Target, an HTH araC/xylS-type domain-containing protein from Mycolicibacterium: MNSLLHLQPSNYHGDFVRPSERATLRVVRDAIEYIDAHLAEPLTMKTIANNIHMSIRSIQQGFRTQLGVTPIAYVRERRLVRVHDELADALPSDGAKVTAIATRWGFAHLGSFAAEYRKRWGESPSETLRR

Starting nanobody, numbered sequentially along its chain: QVQLVESGGGLVQAGGSLKVSCAASGRTKFINIMAWFRQAPGKEREFVSGITSDGNTEYADSVKGRFTISRDNTKNTVSLQMDSLKPEDTAVYYCAASYLPARTLSIVELYYYWGQGTQVTVSS

Co-folded model of the target and the binder:
Amino acid sequence: MNSLLHLQPSNYHGDFVRPSERATLRVVRDAIEYIDAHLAEPLTMKTIANNIHMSIRSIQQGFRTQLGVTPIAYVRERRLVRVHDELADALPSDGAKVTAIATRWGFAHLGSFAAEYRKRWGESPSETLRR
Amino acid sequence: QVQLVESGGGLVQAGGSLKVSCAASGRTKFINIMAWFRQAPGKEREFVSGITSDGNTEYADSVKGRFTISRDNTKNTVSLQMDSLKPEDTAVYYCAASYLPARTLSIVELYYYWGQGTQVTVSS
Repeated sequence: MNSLLHLQPSNYHGDFVRPSERATLRVVRDAIEYIDAHLAEPLTMKTIANNIHMSIRSIQQGFRTQLGVTPIAYVRERRLVRVHDELADALPSDGAKVTAIATRWGFAHLGSFAAEYRKRWGESPSETLRR
Repeated sequence: QVQLVESGGGLVQAGGSLKVSCAASGRTKFINIMAWFRQAPGKEREFVSGITSDGNTEYADSVKGRFTISRDNTKNTVSLQMDSLKPEDTAVYYCAASYLPARTLSIVELYYYWGQGTQVTVSS
């Protein structure tokens, strides 16, 4: 549902929406769509910018204005959400492992991942998996 | 991991009022942003209104002054009071939620979880 809802220009058309506001919104939406589709892959500002054909500066400014976070902080948050949802949805018969799930979603340093996970969710990844 | 269920849709005459509600269940502790989107026949889904866990709100220009969003974090519900309804407000109204904080709530790609929708019909 998330990425497929972007089928036409903003519903701001015909009102007093300025072209620069629409362009900024487009940059952020394109970046979000790309990031969400490639969360399990290496993501850098250069990778994102090249693939959506926008400058790094415009992406950074758009994220600051529209989301209040940096693009890389957005990537990290989305990855934490993906890991959390996968751990919470895991069935006992799946044989799920925290390390495999975290690595799949791009966390290279598992000790720092575990600390960041606990800070975000208030429990360890293992605690989420066992629930 | 979050389920959203809308209620309160129905048929109302132009100029009337209606309140739709959305109840969240499951792992709701970390929901930050919640919103209403709507989709009329033959049209694309569009943002109506959103609200953060801190109570910051956003409204589409087409509904400002007529619609009021509110949220009960204790019950994990969000409601949309719709006044001065017009035939153009006829649509399926969808509840949406995400764990993300955001300043602009109208970005549809931010929302991870979606309800099944509730029909609102405004007769002229």

All structures and binding changes here are computed predictions, not measurements.

## Variant 1

Is P101L a gain, a loss, or neutral for binding?

Prediction: Neutral. In the binder's CDR3 loop, proline only grazes target L67, and leucine does no more. The starting design remains the running best.

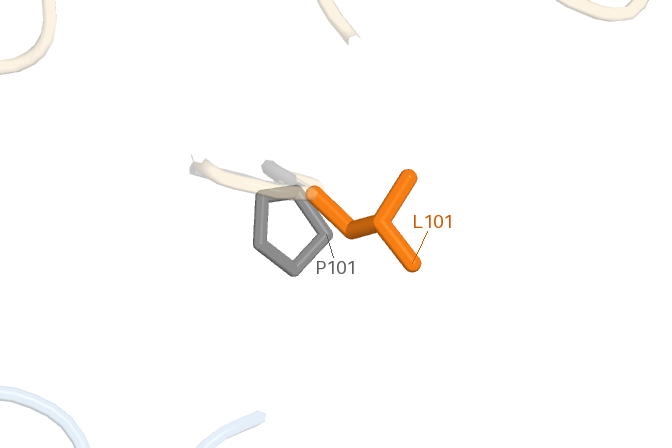
P101L, with the old side chain gray and the new one orange; target residues, otherwise blue, are too distant to be drawn. Only one of the repeated predictions is pictured each time, with dashes for its possible hydrogen bonds; the discussion ignores those that don't recur across predictions.

## Variant 2

Up, down, or flat: where does binding go after T104N?

Prediction: Up. Like threonine, asparagine at this CDR3 position rests against target Q66 and hydrogen-bonds to it, including backbone to backbone. A further bond to that backbone disappears, as does the bond from binder Y112 to target R78, so the contacts do not explain the gain. T104N joins the running best.

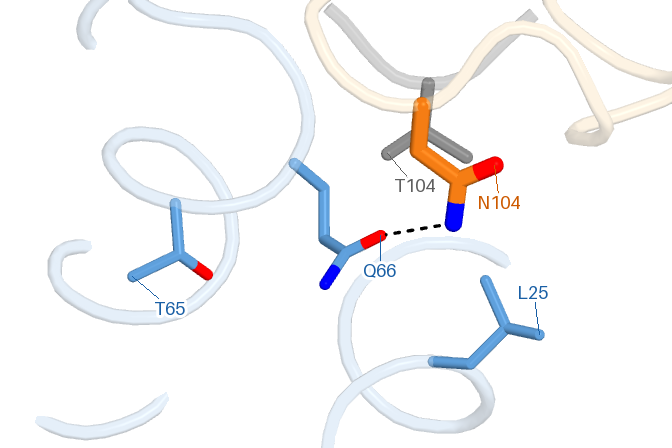
T104N with target L25, T65 and Q66.

## Variant 3

Does binding get worse or better with A102P?

Prediction: Worse, most likely. Alanine in CDR3 lightly touches target Q66 and L67. Proline presses more closely against L67, and binder R103 loses its hydrogen bond to the target R64 backbone. The loop may accommodate the rigid ring poorly.

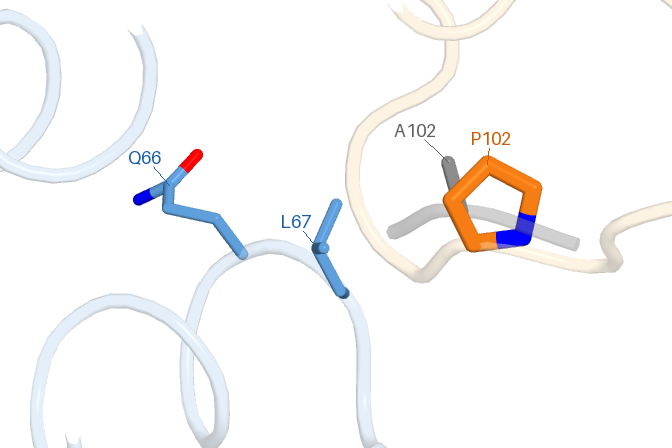
A102P with target Q66 and L67.

## Variant 4

Does the nanobody bind better with A102N?

Prediction: No, worse. Asparagine brushes only target L67. Binder R103 again loses its bond to target R64, and binder N104 no longer sits snugly against target Q66. Since both proline and asparagine do poorly, alanine's small size may be what suits this position.

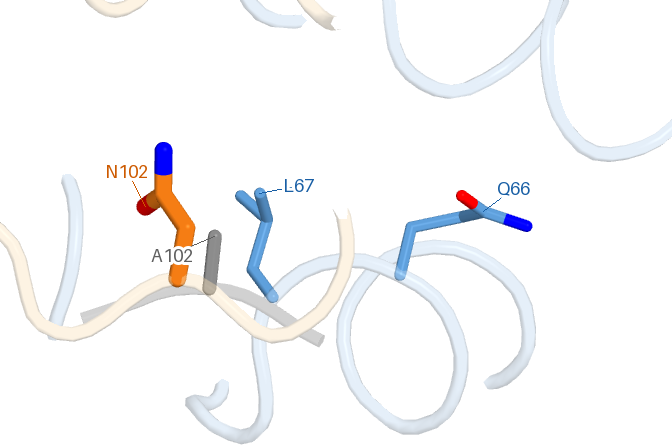
A102N with target Q66 and L67.

## Variant 5

Would you label F30R a gain, a loss, or neutral?

Prediction: Neutral. Phenylalanine in CDR1 lies against target W121. Arginine keeps that contact and also reaches target R120, hydrogen-bonding to its backbone. This brings positive charges together, which may cancel the benefit. The running best keeps F30.

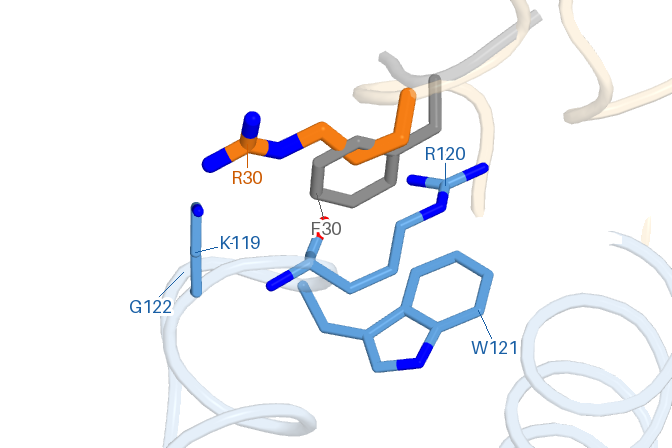
F30R with target K119, R120, W121 and G122.

## Variant 6

After R103N, is binding up, down, or flat?

Prediction: Flat. Both CDR3 residues hydrogen-bond to the target backbone at R64 and Q66. Asparagine adds a bond to the target T65 backbone and leans on Q66 instead of G68. The preserved backbone pairing may matter more than side-chain length or charge. R103 stays in the binder.

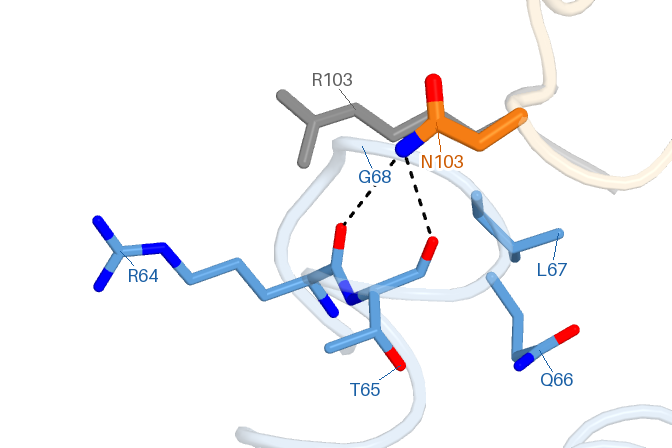
R103N with target R64, T65, Q66, L67 and G68.

## Variant 7

Can you tell whether L110V/Y112R makes binding worse or better?

Prediction: Better, most likely. Both mutations lie in CDR3. Leucine contacts target L67, whereas the shorter valine gives that up and forms a backbone hydrogen bond to target R78. Tyrosine rests on target R78 and V81, whereas arginine makes a salt bridge with target D85, despite the nearby positive charge of target R82. Binder L100 also gains contact with target R78.

The new charge pair is a plausible contributor, but neither mutation is tested alone. Both join T104N in the running best.

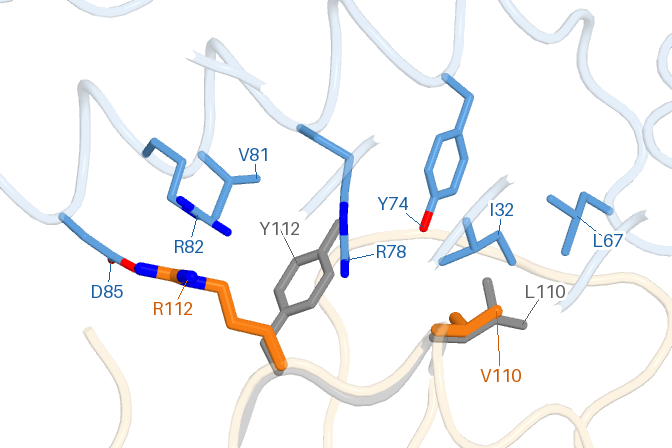
L110V/Y112R with target I32, L67, Y74, R78, V81, R82 and D85.

## Variant 8

Does G55L/E109Q improve binding?

Prediction: No, about the same. Position 55 in CDR2 has no lasting target contact with either residue. In CDR3, glutamine loses glutamate's salt bridge to target R29 and backbone bond to target R78, but stays against target R29 and I32 and hydrogen-bonds to neighbouring E33. The exchange may be roughly even. Neither mutation is kept.

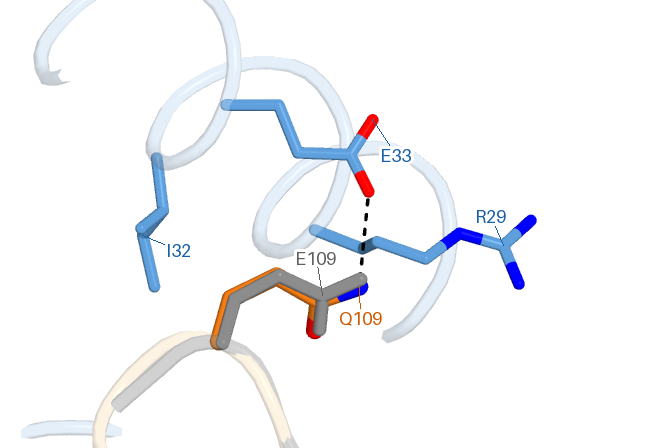
E109Q with target R29, I32 and E33.

## Variant 9

Gain, loss, or neutral: which describes A102P/E109Q?

Prediction: Loss. Proline again settles against target L67, while glutamine trades the salt bridge with target R29 for a hydrogen bond to E33. Binder R112 gains contact with target V81, and binder L100 loses contact with target R78. Proline is the likelier cause, given its result alone in variant 3.

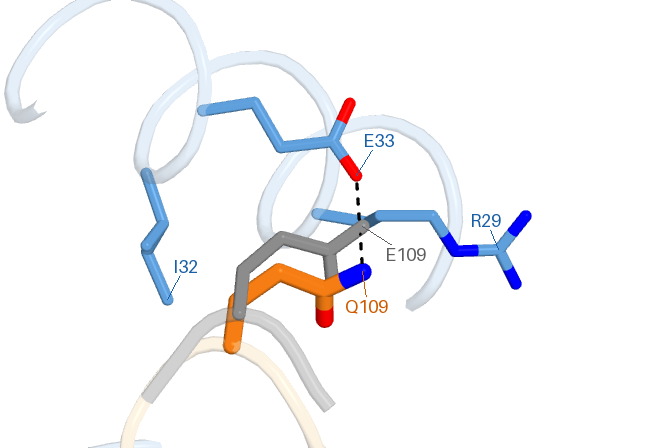
The E109Q mutation of this pair, with target R29, I32 and E33.

## Variant 10

Does P101N send binding up, down, or leave it flat?

Prediction: Flat. Asparagine, like proline, merely skims target L67. Neither this polar side chain nor the earlier hydrophobic leucine makes a difference, suggesting that this CDR3 position contributes little directly. The running best keeps P101.

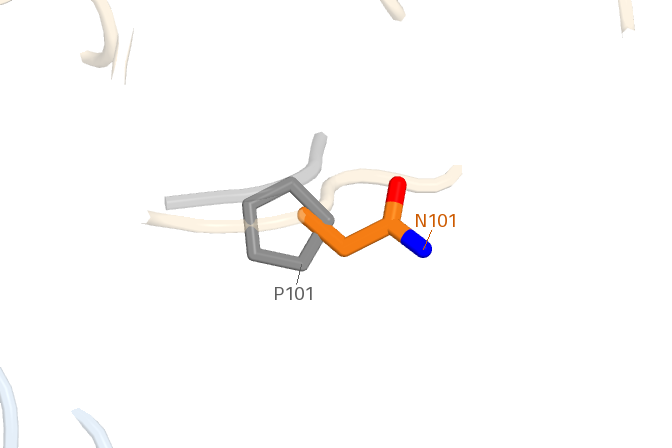
P101N, with no target residue near enough to draw.

## Variant 11

Is binding worse or better with E109R/R112Q?

Prediction: Worse, most likely. Arginine at binder position 109 pairs with target E33 instead of R29, stays against I32, and loses the backbone bond to target R78. Glutamine at 112 touches target V81 but, being uncharged, cannot keep the salt bridge to D85. The new charge pair apparently fails to cover these losses, though either CDR3 mutation could be responsible.

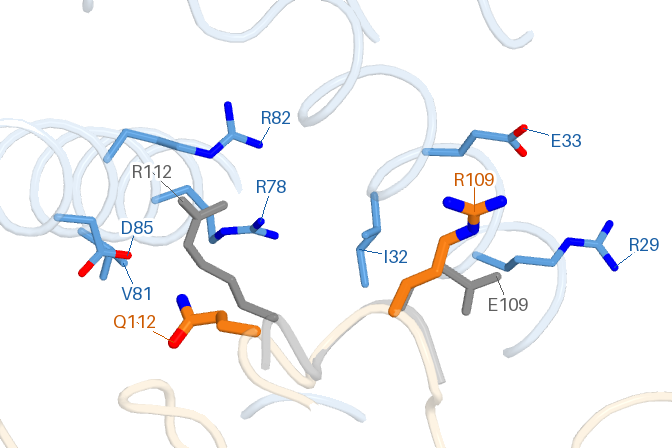
E109R/R112Q with target R29, I32, E33, R78, V81, R82 and D85.

## Variant 12

Does the nanobody bind better with E109Q alone?

Prediction: No, about the same. Glutamine retains the contacts with target R29 and I32 and the backbone bond to R78. Its hydrogen bond to target E33 may compensate for the missing R29 salt bridge. Elsewhere, binder framework residue Q1 lets go of target D89. The running best keeps E109.

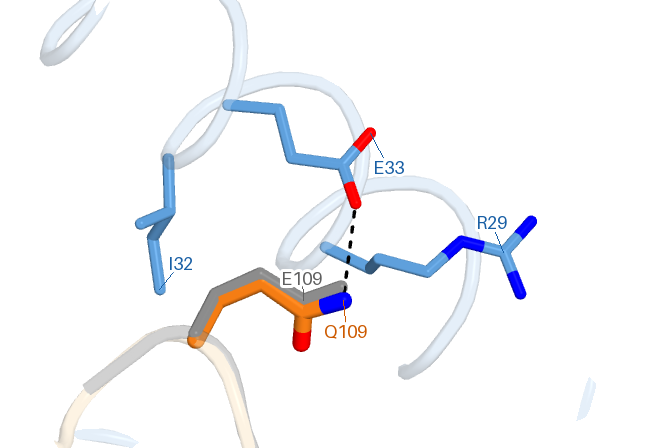
E109Q with target R29, I32 and E33.

## Variant 13

Does S106A count as a gain, a loss, or neutral?

Prediction: Neutral. Neither serine nor alanine at this CDR3 position touches the target consistently, so the hydroxyl seems dispensable. Binder Q1 loses its hydrogen bond to target D89, again without evident cost. The mutation is not kept.

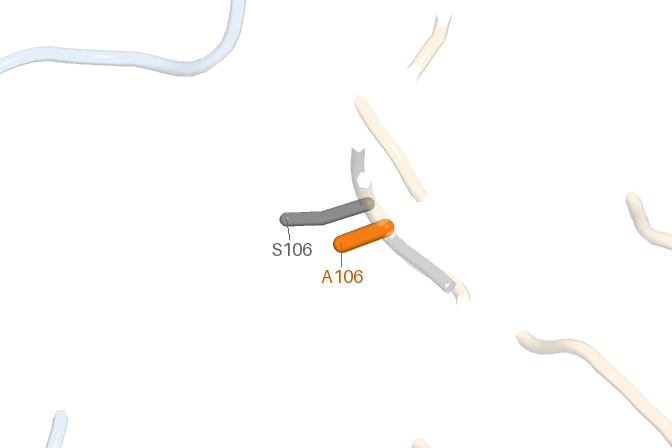
S106A, with no target residue near enough to draw.

## Variant 14

Up, down, or flat: what does A102P do to binding now that the running best includes L110V/Y112R?

Prediction: Down. Closer contact with target L67 once more replaces alanine's light touch on Q66 and L67. This time no contact is lost elsewhere, so the broken bond in variant 3 cannot be the general explanation. An unfavourable effect on the shape of CDR3 remains plausible.

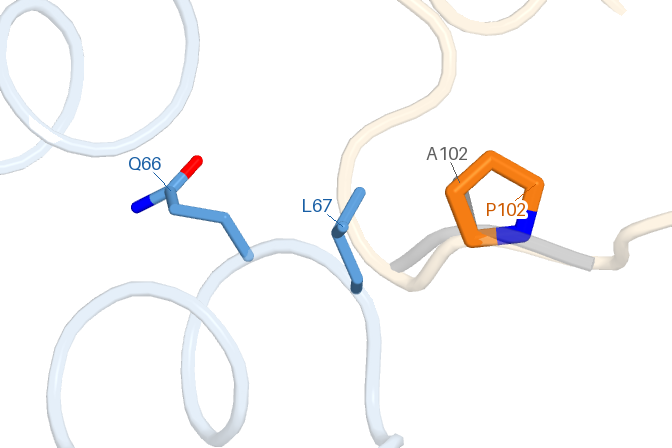
A102P with target Q66 and L67.

## Variant 15

Would you expect worse or better binding from F30W/Y113K?

Prediction: Worse, most likely. In CDR1, the larger tryptophan keeps phenylalanine's contact with target W121 and adds H84. In CDR3, tyrosine lies against target D85 and hydrogen-bonds to it, while lysine hardly reaches it despite the opposite charge. Binder R112 also loses its salt bridge to D85. Disruption there is a reasonable explanation, although the mutations are not tested separately.

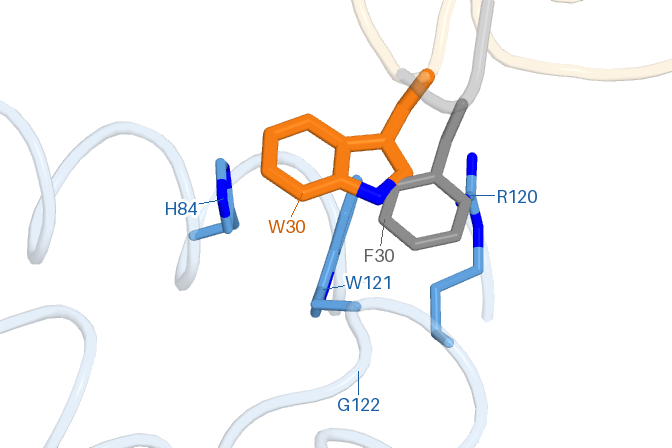
F30W with target H84, R120, W121 and G122.

## Variant 16

Is binding better with E109D?

Prediction: No, about the same. Aspartate is shorter than glutamate but carries the same charge. It preserves this CDR3 position's salt bridge to target R29, contacts with R29 and I32, and backbone bond to R78. The running best is unchanged.

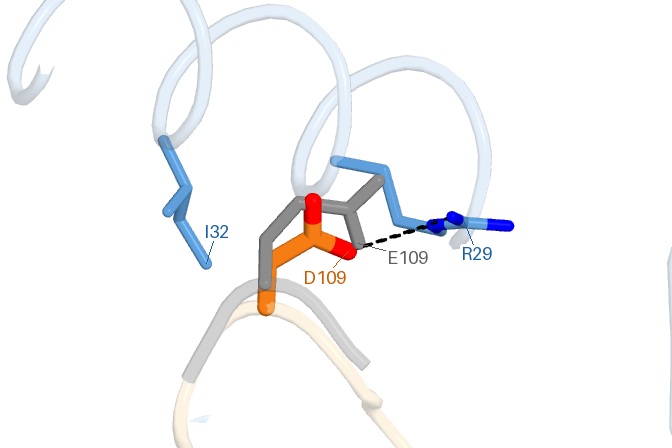
E109D with target R29 and I32.

## The overall best

The best design carries T104N/L110V/Y112R. It is predicted to bind far better than the starting nanobody, and its interface is modelled with confidence.

Final sequence: QVQLVESGGGLVQAGGSLKVSCAASGRTKFINIMAWFRQAPGKEREFVSGITSDGNTEYADSVKGRFTISRDNTKNTVSLQMDSLKPEDTAVYYCAASYLPARNLSIVEVYRYWGQGTQVTVSS

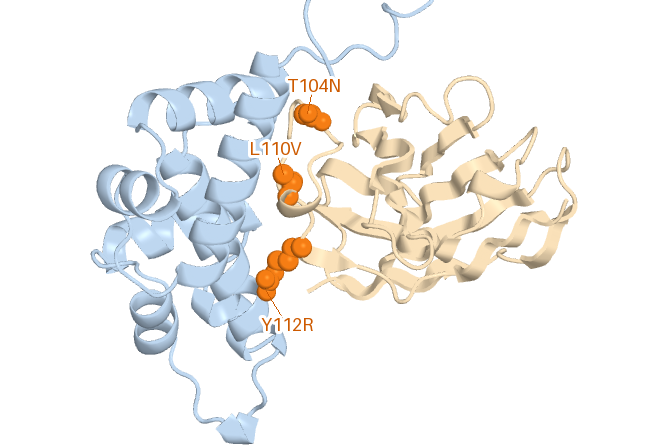
The final complex, with the target pale blue, the binder pale orange, and side chains that differ from the start as orange spheres.

## What this target wants

The predictions favor an interface carried mainly by CDR3. Binder residues 103 and 104 pair with the backbone of target Q66, with asparagine preferred over threonine at 104. Valine at 110 and arginine at 112 are favored together, with binder R112 and Y113 both engaging target D85. Binder position 109 lies against target R29 and I32 and accepts glutamate, aspartate or glutamine.

Hydrophobic and aromatic side chains supply further modelled contacts: binder Y99 meets target V81 and W121, binder L100 meets target Y74, E77 and R78, and binder I107 meets target L25. In CDR1, R27 pairs with target E123. None of these positions is varied, so their importance is inferred. Binder position 30 covers target W121 with either phenylalanine or arginine.

The predictions argue against proline or asparagine in place of binder A102, and against combinations that break the salt bridge from binder R112 to target D85. The substitutions tried at binder positions 55, 101 and 106, which have little or no target contact, offer no predicted benefit.